Client: The target is a PIN family toxin component of a toxin-antitoxin system from a Betaproteobacteria bacterium.

Target sequence: MPARQPIVLDCNCWLDLLVFRDPCVEALRALLERGEVIVAICSGMRQELIQVLSRPWIHKRCDPDAVIQDYDRLSSMQTTPHSKAMSLACSDPDDQVFLDLALEARASHLISKDRQLLKLARKSLAQYQLEILSQASPRFQHLCMTWQASSVPKAP

Starting minibinder: SEEILEEVRKFLSEEDIEDFREAMRYFLRQLAKSLGRRRLTEEELERVLEMVLRFDGREELFEPVRDFAKMVREEVNREIEEEAEQ

In silico complex, binder last:
């Protein structure tokens, strides 16, 4: 059985999916609900989401317990990555965890609007076969359509 | 300033003003991240303001809160500049 490579989403992308319901991630949400794309997380990312959801302005706009339940249901927990061993550095230390996890899990894609991560896209693809792209991009929409088209592998 | 806050108080409670400020700060900082942490323009502010008000179903507040939103943008711009010096 072929192993599917996971993807990684930054915290903002998760909020777009679970709280703000941004139209740009509707196709991804459907793929996750059907189990057709694997999303990796680690405990530090989960803790960050909990902290973000506790902010009053977000807290009044969602049910944080339900958001965390969906987060856990739609993702796959991985061990905390080795940040020291990674050669690809982001200038924003808050975003380094997403990159470290993506590299250690051998993810195919890292989804983020953060330009400091997006600036690494060429090097990341060349060295690690990791495509970094924004959920707001036309490329992302095409990618979701590709995943949807390939999502029904049935062996007779 | 105080004049700007007095205008906003005609439309929002103190609690709602703080919630609006924090929501604006979040989305302005996310936009700044996507742009490489440069100073945000008035056009960029207006897009964020429209989005936040649409999410809350309060699009009619655009003009009443515009000056307050400009103050929040200047706050974020100053923070970006301070972070760049480090």
């Amino acid at each position: 059985m072929p192993a599917r490579q996971p993807i990684v989403l930054d915290c903002n992308c998760w909020l777009d999916l679970l709280v703000f319901r941004d139209p740009c991630v509707e196709a991804l949400r459907a793929l996750l609900e059907r189990g057709e794309v694997i999303v990796a997380i680690c405990s530090g990312m989960r803790q960050e989401l909990i902290q973000v959801l506790s902010r009053p302005w977000i807290h009044k706009r969602c049910d944080p317990d339900a958001v965390i339940q969906d987060y856990d249901r739609l993702s796959s927990m991985q061990t905390t990555p080795h940040s020291k061993a990674m050669s690809l550095a982001c200038s924003d230390p808050d975003d380094q965890v997403f990159l470290d996890l993506a590299l250690e899990a051998r993810a195919s894609h890292l989804i983020s609007k953060d330009r400091q991560l997006l600036k690494l896209a060429r090097k990341s693809l060349a060295q690690y076969q990791l495509e970094i792209l924004s959920q707001a991009s036309p490329r992302f929409q095409h990618l979701c359509m590709t995943w949807q088209a390939s999502s029904v592998p049935k062996a007779p | 300033s105080e004049e700007i806050l007095e205008e906003v108080r005609k439309f929002l409670s103190e609690e709602d003003i703080e919630d609006f400020r924090e929501a604006m700060r979040y989305f302005l900082r996310q936009l700044a991240k996507s742009l490489g942490r440069r100073r945000l323009t008035e056009e960029e502010l207006e897009r964020v303001l429209e989005m936040v008000l649409r999410f809350d179903g309060r699009e009619e507040l655009f003009e009443p809160v515009r000056d307050f939103a400009k103050m929040v943008r200047e706050e974020v711009n100053r923070e970006i500049e301070e972070e760049a010096e480090q």

Consultant: Every structure and outcome here is predicted by a model, not measured in an experiment.

Client: Would a Leu35Gln, Arg37Tyr mutant outcompete the starting template?

Consultant: No, it is predicted to lose. The binder's Leu35 only grazes target Arg115, but its Arg37 forms salt bridges with target Asp92 and Asp114. The mutant has no reliable pose. Losing that charge may matter, though neither mutation is isolated.

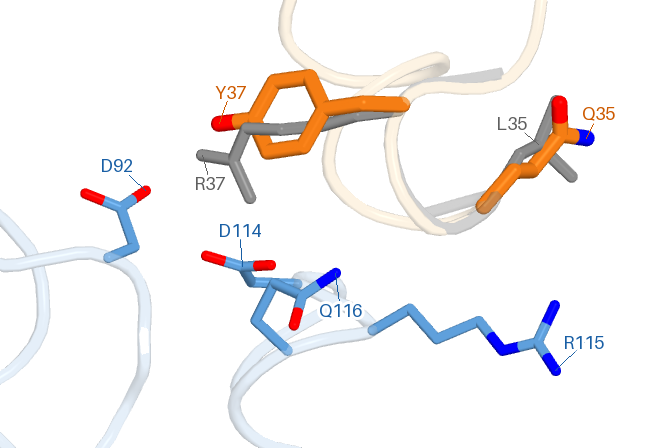
Leu35Gln and Arg37Tyr on the earlier pose near target Asp92, Asp114 and Arg115, with old side chains gray, new ones orange and target residues blue. These views use one predicted model apiece and draw its polar contacts as dashes; a bond that most other predictions lack is treated as absent in the text.

Client: Before I order Asp19Phe with Ala23Ser, does the pair hurt binding?

Consultant: Yes, predicted binding suffers, and the pose becomes uncertain. Both original residues rest against target Trp57, and Asp19 also pairs with target Lys60. The mutant removes that charge and puts a hydroxyl beside the ring; either could be costly.

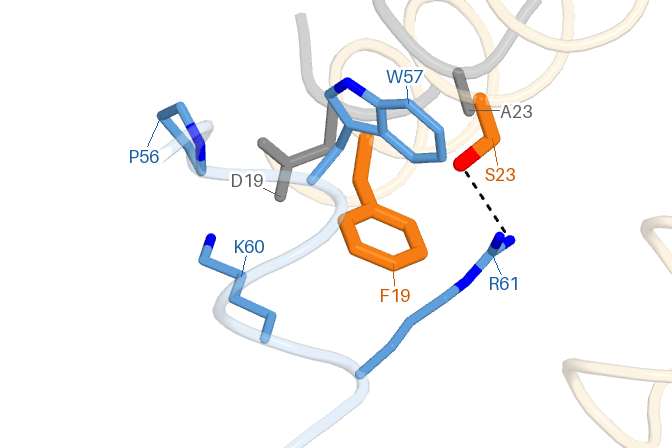
Asp19Phe and Ala23Ser with target Trp57, Lys60 and Arg61.

Client: Does Leu35Tyr improve complementarity?

Consultant: No, computed binding is about unchanged. The tyrosine makes no lasting contact, and the binder's Ser34 and Arg37 lose their contacts with target Lys113 and Asp114, respectively. This edge seems tolerant.

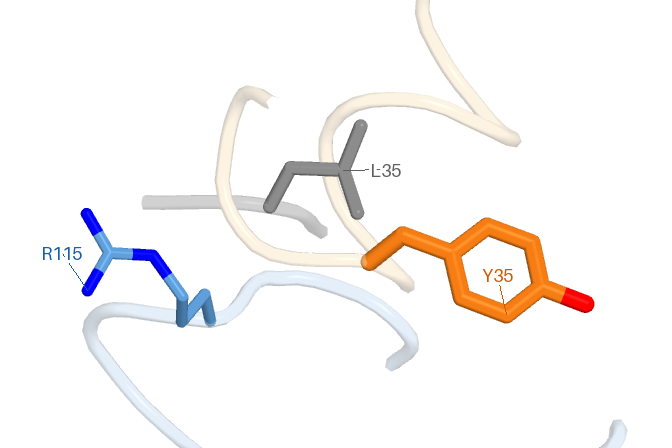
Leu35Tyr with target Arg115.

Client: Would you call Met51Lys with Arg73Trp a stronger or weaker binder?

Consultant: Much weaker, as modelled, with no dependable pose. Neither original residue steadily touches the target, so the contacts don't explain it.

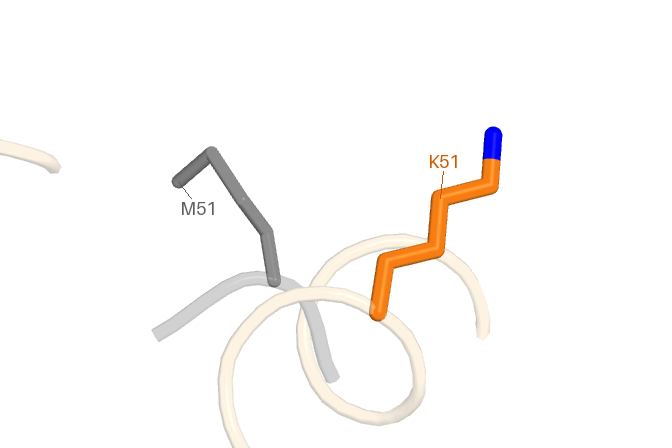
Met51Lys on the earlier pose, with no target residue close enough to draw.

Client: Should Lys33Arg be considered a gain-of-binding mutation?

Consultant: No, it is predicted to be neutral. Lys33 lies against target Asp114 and hydrogen-bonds backbone to backbone with target Arg115. Arginine keeps both contacts and adds salt bridges to target Asp92, Asp95 and Asp114, perhaps too exposed to water to bring a net gain.

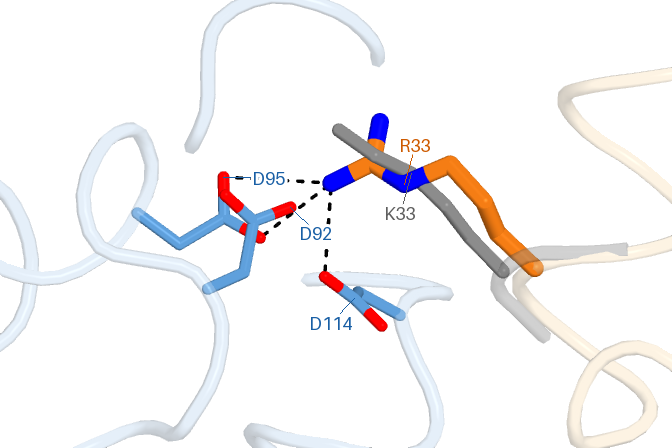
Lys33Arg with target Asp92, Asp95 and Asp114.

Client: Is binding lower or higher after Glu22Ala with Phe27Asn?

Consultant: Far lower in the prediction, and no pose can be trusted. Glu22 leans on target Trp57, and Phe27 on target Phe20 and Trp57. The smaller replacements probably leave this aromatic patch poorly covered.

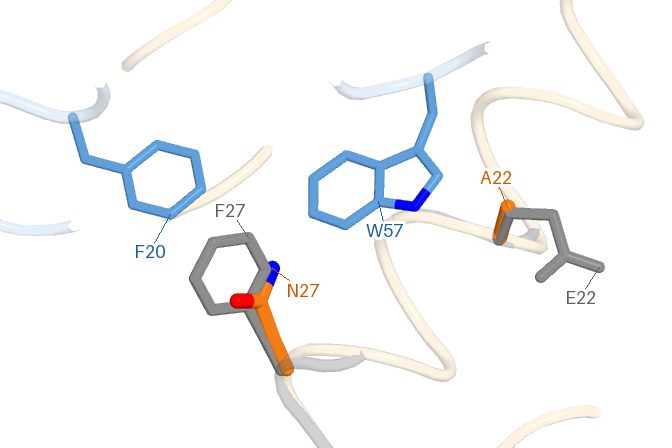
Glu22Ala and Phe27Asn on the earlier pose, with target Phe20 and Trp57.

Client: Would Phe27Leu with Lys33Arg outcompete the template?

Consultant: No, it would be expected to lose, and its pose is unresolved. Lys33Arg alone is neutral, so suspicion falls on leucine, which is hydrophobic but lacks a flat ring to set against target Phe20 and Trp57.

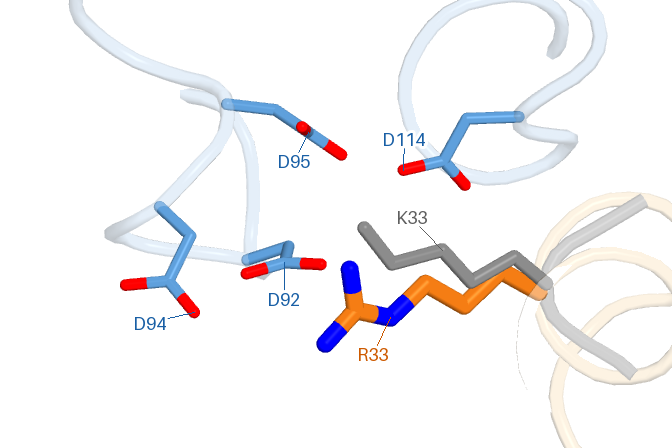
Lys33Arg on the earlier pose, with target Asp92, Asp95 and Asp114.

Client: Does Gln30Arg hurt binding?

Consultant: No, it is predicted to help greatly. Arginine keeps glutamine's contact with target Asn12 and reaches target Asp16 to form a salt bridge. That apparently outweighs the like charge of nearby target Lys113 and the loss of the binder's Arg37 bridge to target Asp114. This mutant becomes the template.

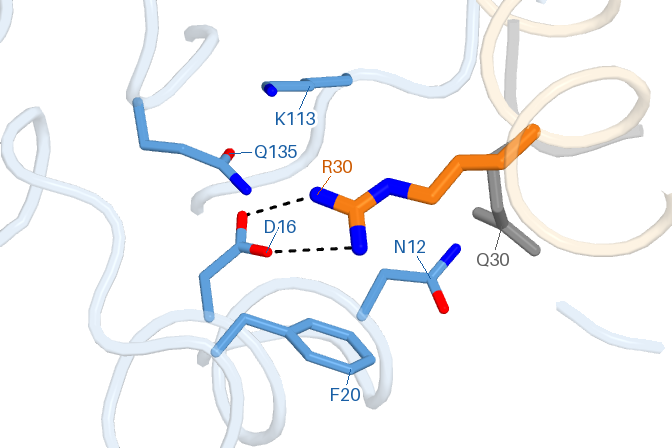
Gln30Arg with target Asn12, Asp16 and Lys113.

Client: Does Ser1Gly with Ala23Gly improve complementarity?

Consultant: No, modelled binding worsens. Position 1 makes no steady contact either way, whereas Gly23 hardly reaches target Trp57, against which alanine sits. The binder's Tyr26 also loses its hydrogen bond to target Asn12. Removing the methyl may loosen both the packing and the helix.

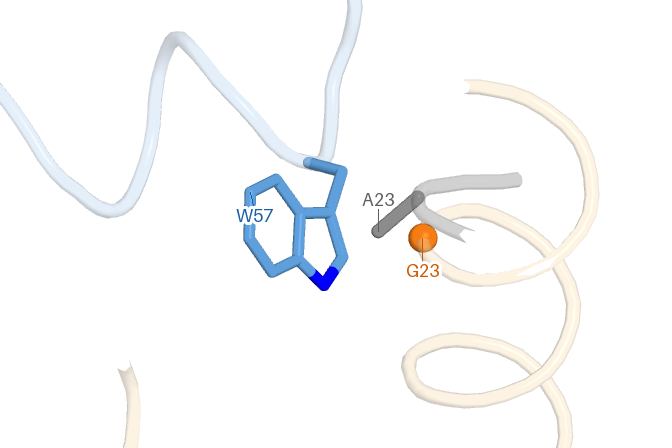
Ala23Gly with target Trp57.

Client: With Tyr26Trp, would the binder be stronger or weaker?

Consultant: Much weaker, by prediction. Tyrosine hydrogen-bonds to target Asn12 and lies against target Phe20 and Trp57. Tryptophan meets target Val52 and Arg55 instead, the pose shifts, and the binder's Glu22 and Phe27 leave Trp57. The larger ring, with no hydroxyl, seems unable to fill the same site.

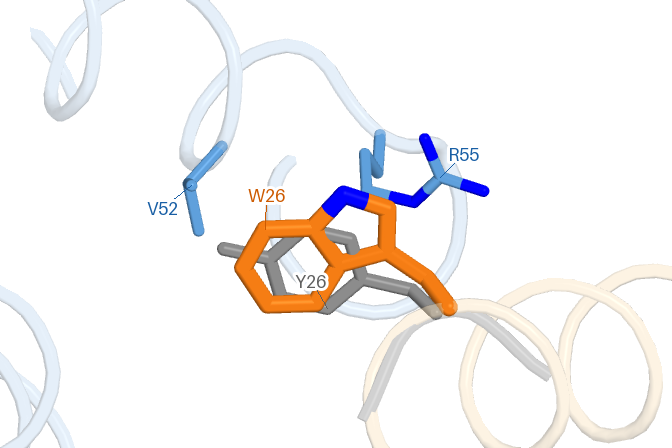
Tyr26Trp with target Val52 and Arg55, the old binder laid onto the new pose.

Client: Is Phe27Met with Met51Arg a gain-of-binding mutant?

Consultant: No, it is predicted to lose heavily. Met27 still touches target Phe20 and Trp57, and Arg51 gains salt bridges to target Asp16 and Asp22, though close to target Lys113. However, the binder's Tyr26 loses its hold on target Asn12 and Phe20, suggesting disturbed aromatic packing.

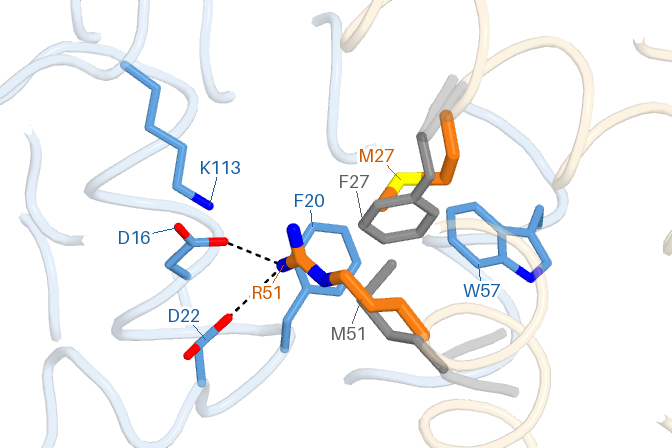
Phe27Met and Met51Arg with target Asp16, Phe20, Asp22, Trp57 and Lys113.

Client: Is binding lower or higher after Phe27Met alone?

Consultant: Far lower as computed, so this mutation is enough for a large loss. Methionine touches the same target rings, but the binder's Asp19 and Glu22 slip off Trp57. A rigid ring at 27 probably seats the helix in a way a flexible chain cannot.

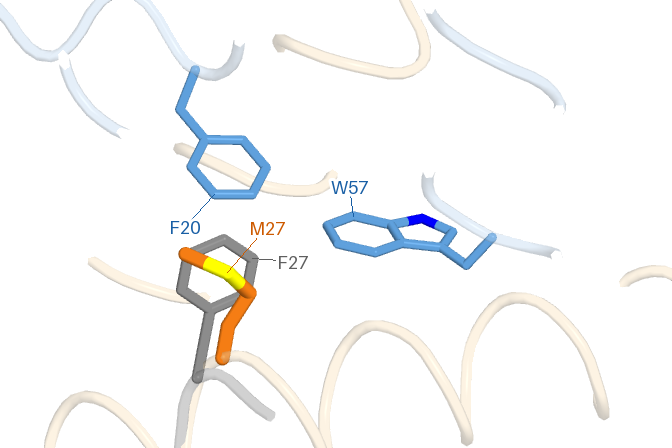
Phe27Met with target Phe20 and Trp57.

Client: Would Ala23Gly with Tyr26Trp outcompete the template?

Consultant: No, it is predicted to lose, though less heavily than Tyr26Trp alone. Glycine may make room, as Trp26 now reaches target Leu15, Phe20 and Ile58 besides Val52 and Arg55. Yet Gly23 only brushes target Trp57, and the binder's Asp19, Glu22 and Trp26 no longer lie against it.

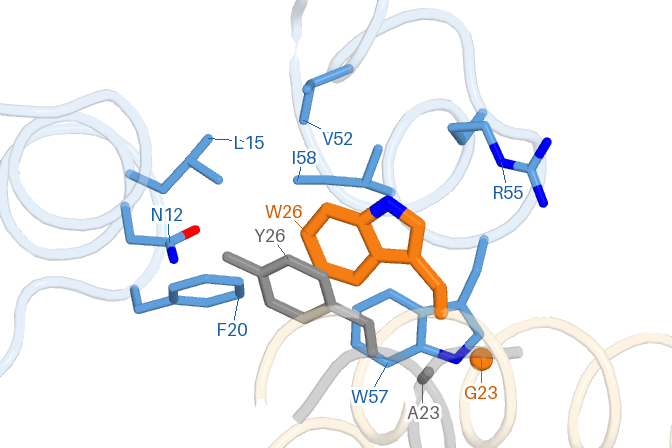
Ala23Gly and Tyr26Trp with target Leu15, Phe20, Val52, Arg55, Trp57 and Ile58.

Client: Before I order Phe55Asp, does it hurt binding?

Consultant: Yes, predicted binding suffers badly, with no credible pose. The binder's Phe55 lies against target Phe20 and Arg61. Aspartate could in principle pair with the arginine, but a small charged group is probably a poor cover for the Phe20 ring.

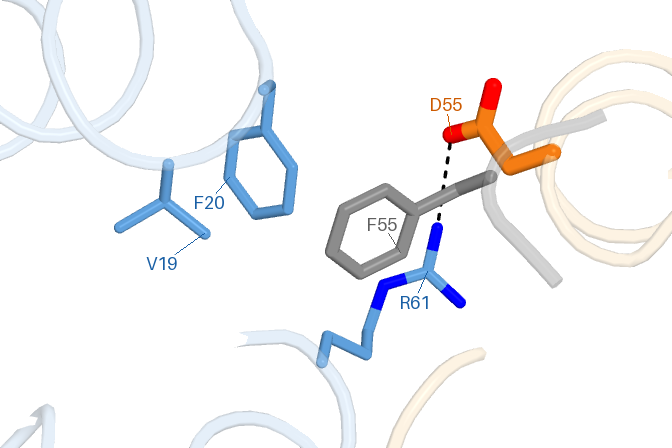
Phe55Asp with target Val19, Phe20 and Arg61.

Client: Does Asp19Phe with Asp56Asn improve complementarity?

Consultant: No, modelled binding worsens sharply. Phe19 contacts target Pro56, Trp57 and Lys60 but gives up the salt bridge to Lys60, while Asn56 trades a salt bridge with target Arg61 for a hydrogen bond. Both mutants carrying Phe19 lose, hinting that an acid belongs there, though neither isolates it.

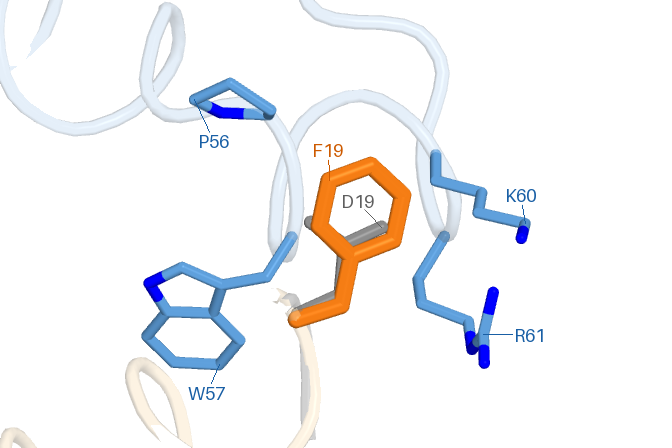
Asp19Phe with target Pro56, Trp57, Lys60 and Arg61.

Client: Would Met51Arg with Asp56Met make a stronger or weaker binder?

Consultant: Much stronger, in the prediction. Position 51 goes from no steady contact to salt bridges with target Asp16 and Asp22, despite nearby target Lys113. Met56 rests against target Arg61 instead of pairing with its charge, and the binder's own Asp16 and Asp19 now bridge to that arginine. Both mutations enter the template.

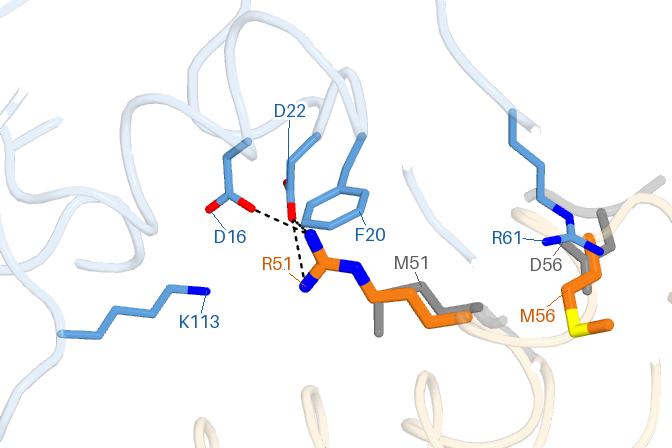
Met51Arg and Asp56Met with target Asp16, Phe20, Asp22, Arg61 and Lys113.

Client: Should the reversion Met56Asp be considered a gain of binding?

Consultant: No, it is predicted to lose a great deal. Asp56 regains its salt bridge to target Arg61, but the binder's Asp16 and Asp19 lose theirs. Met56 therefore matters with Arg51 present, perhaps by supporting Arg61 without competing for its charge.

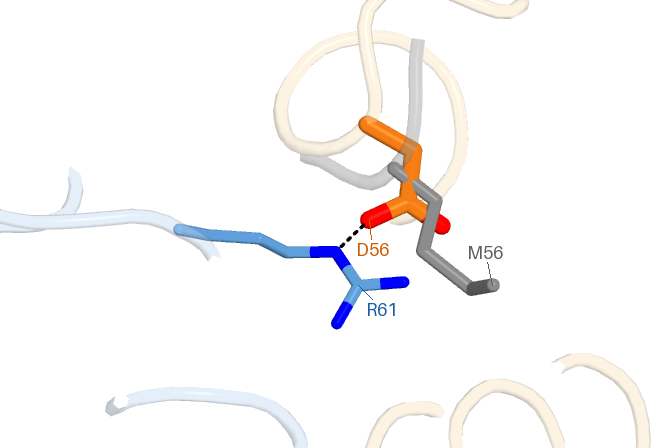
Met56Asp with target Arg61.

Client: Which design is best overall?

Consultant: The one carrying Gln30Arg, Met51Arg and Asp56Met, predicted to bind far better than the start, with a confidently modelled interface.

Final sequence: SEEILEEVRKFLSEEDIEDFREAMRYFLRRLAKSLGRRRLTEEELERVLERVLRFMGREELFEPVRDFAKMVREEVNREIEEEAEQ

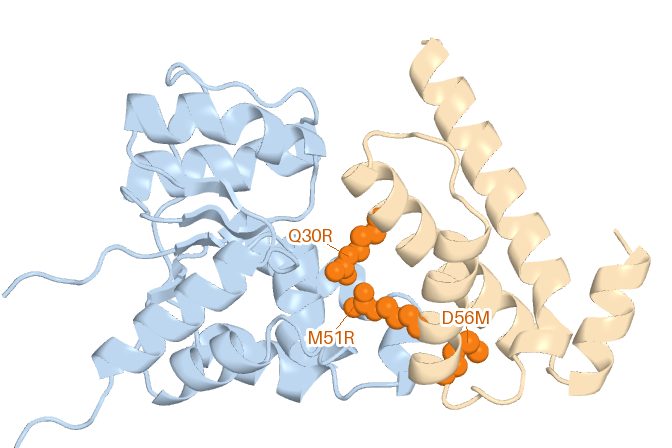
The final complex, with the target pale blue, the binder pale orange and side chains that differ from the start as orange spheres.

Client: What does this target want from a binder?

Consultant: The predictions favor close packing over target Phe20 and Trp57: binder phenylalanines at 27 and 55, alanine at 23, and tyrosine at 26, which also hydrogen-bonds to target Asn12.

Around that core, they favor arginine at binder position 30 for target Asp16. The best design adds Arg51 toward target Asp16 and Asp22, though its separate contribution is unproven. Target Lys60 and Arg61 are met by the binder's acidic Glu15, Asp16 and Asp19, with methionine at 56 alongside Arg61. Lysine or arginine serves at 33, by the target's acidic cluster.

They disfavor replacing the core rings, glycine at 23 and, alongside Arg51, aspartate at 56. An extra salt bridge is no guarantee of better predicted binding, particularly when it displaces others.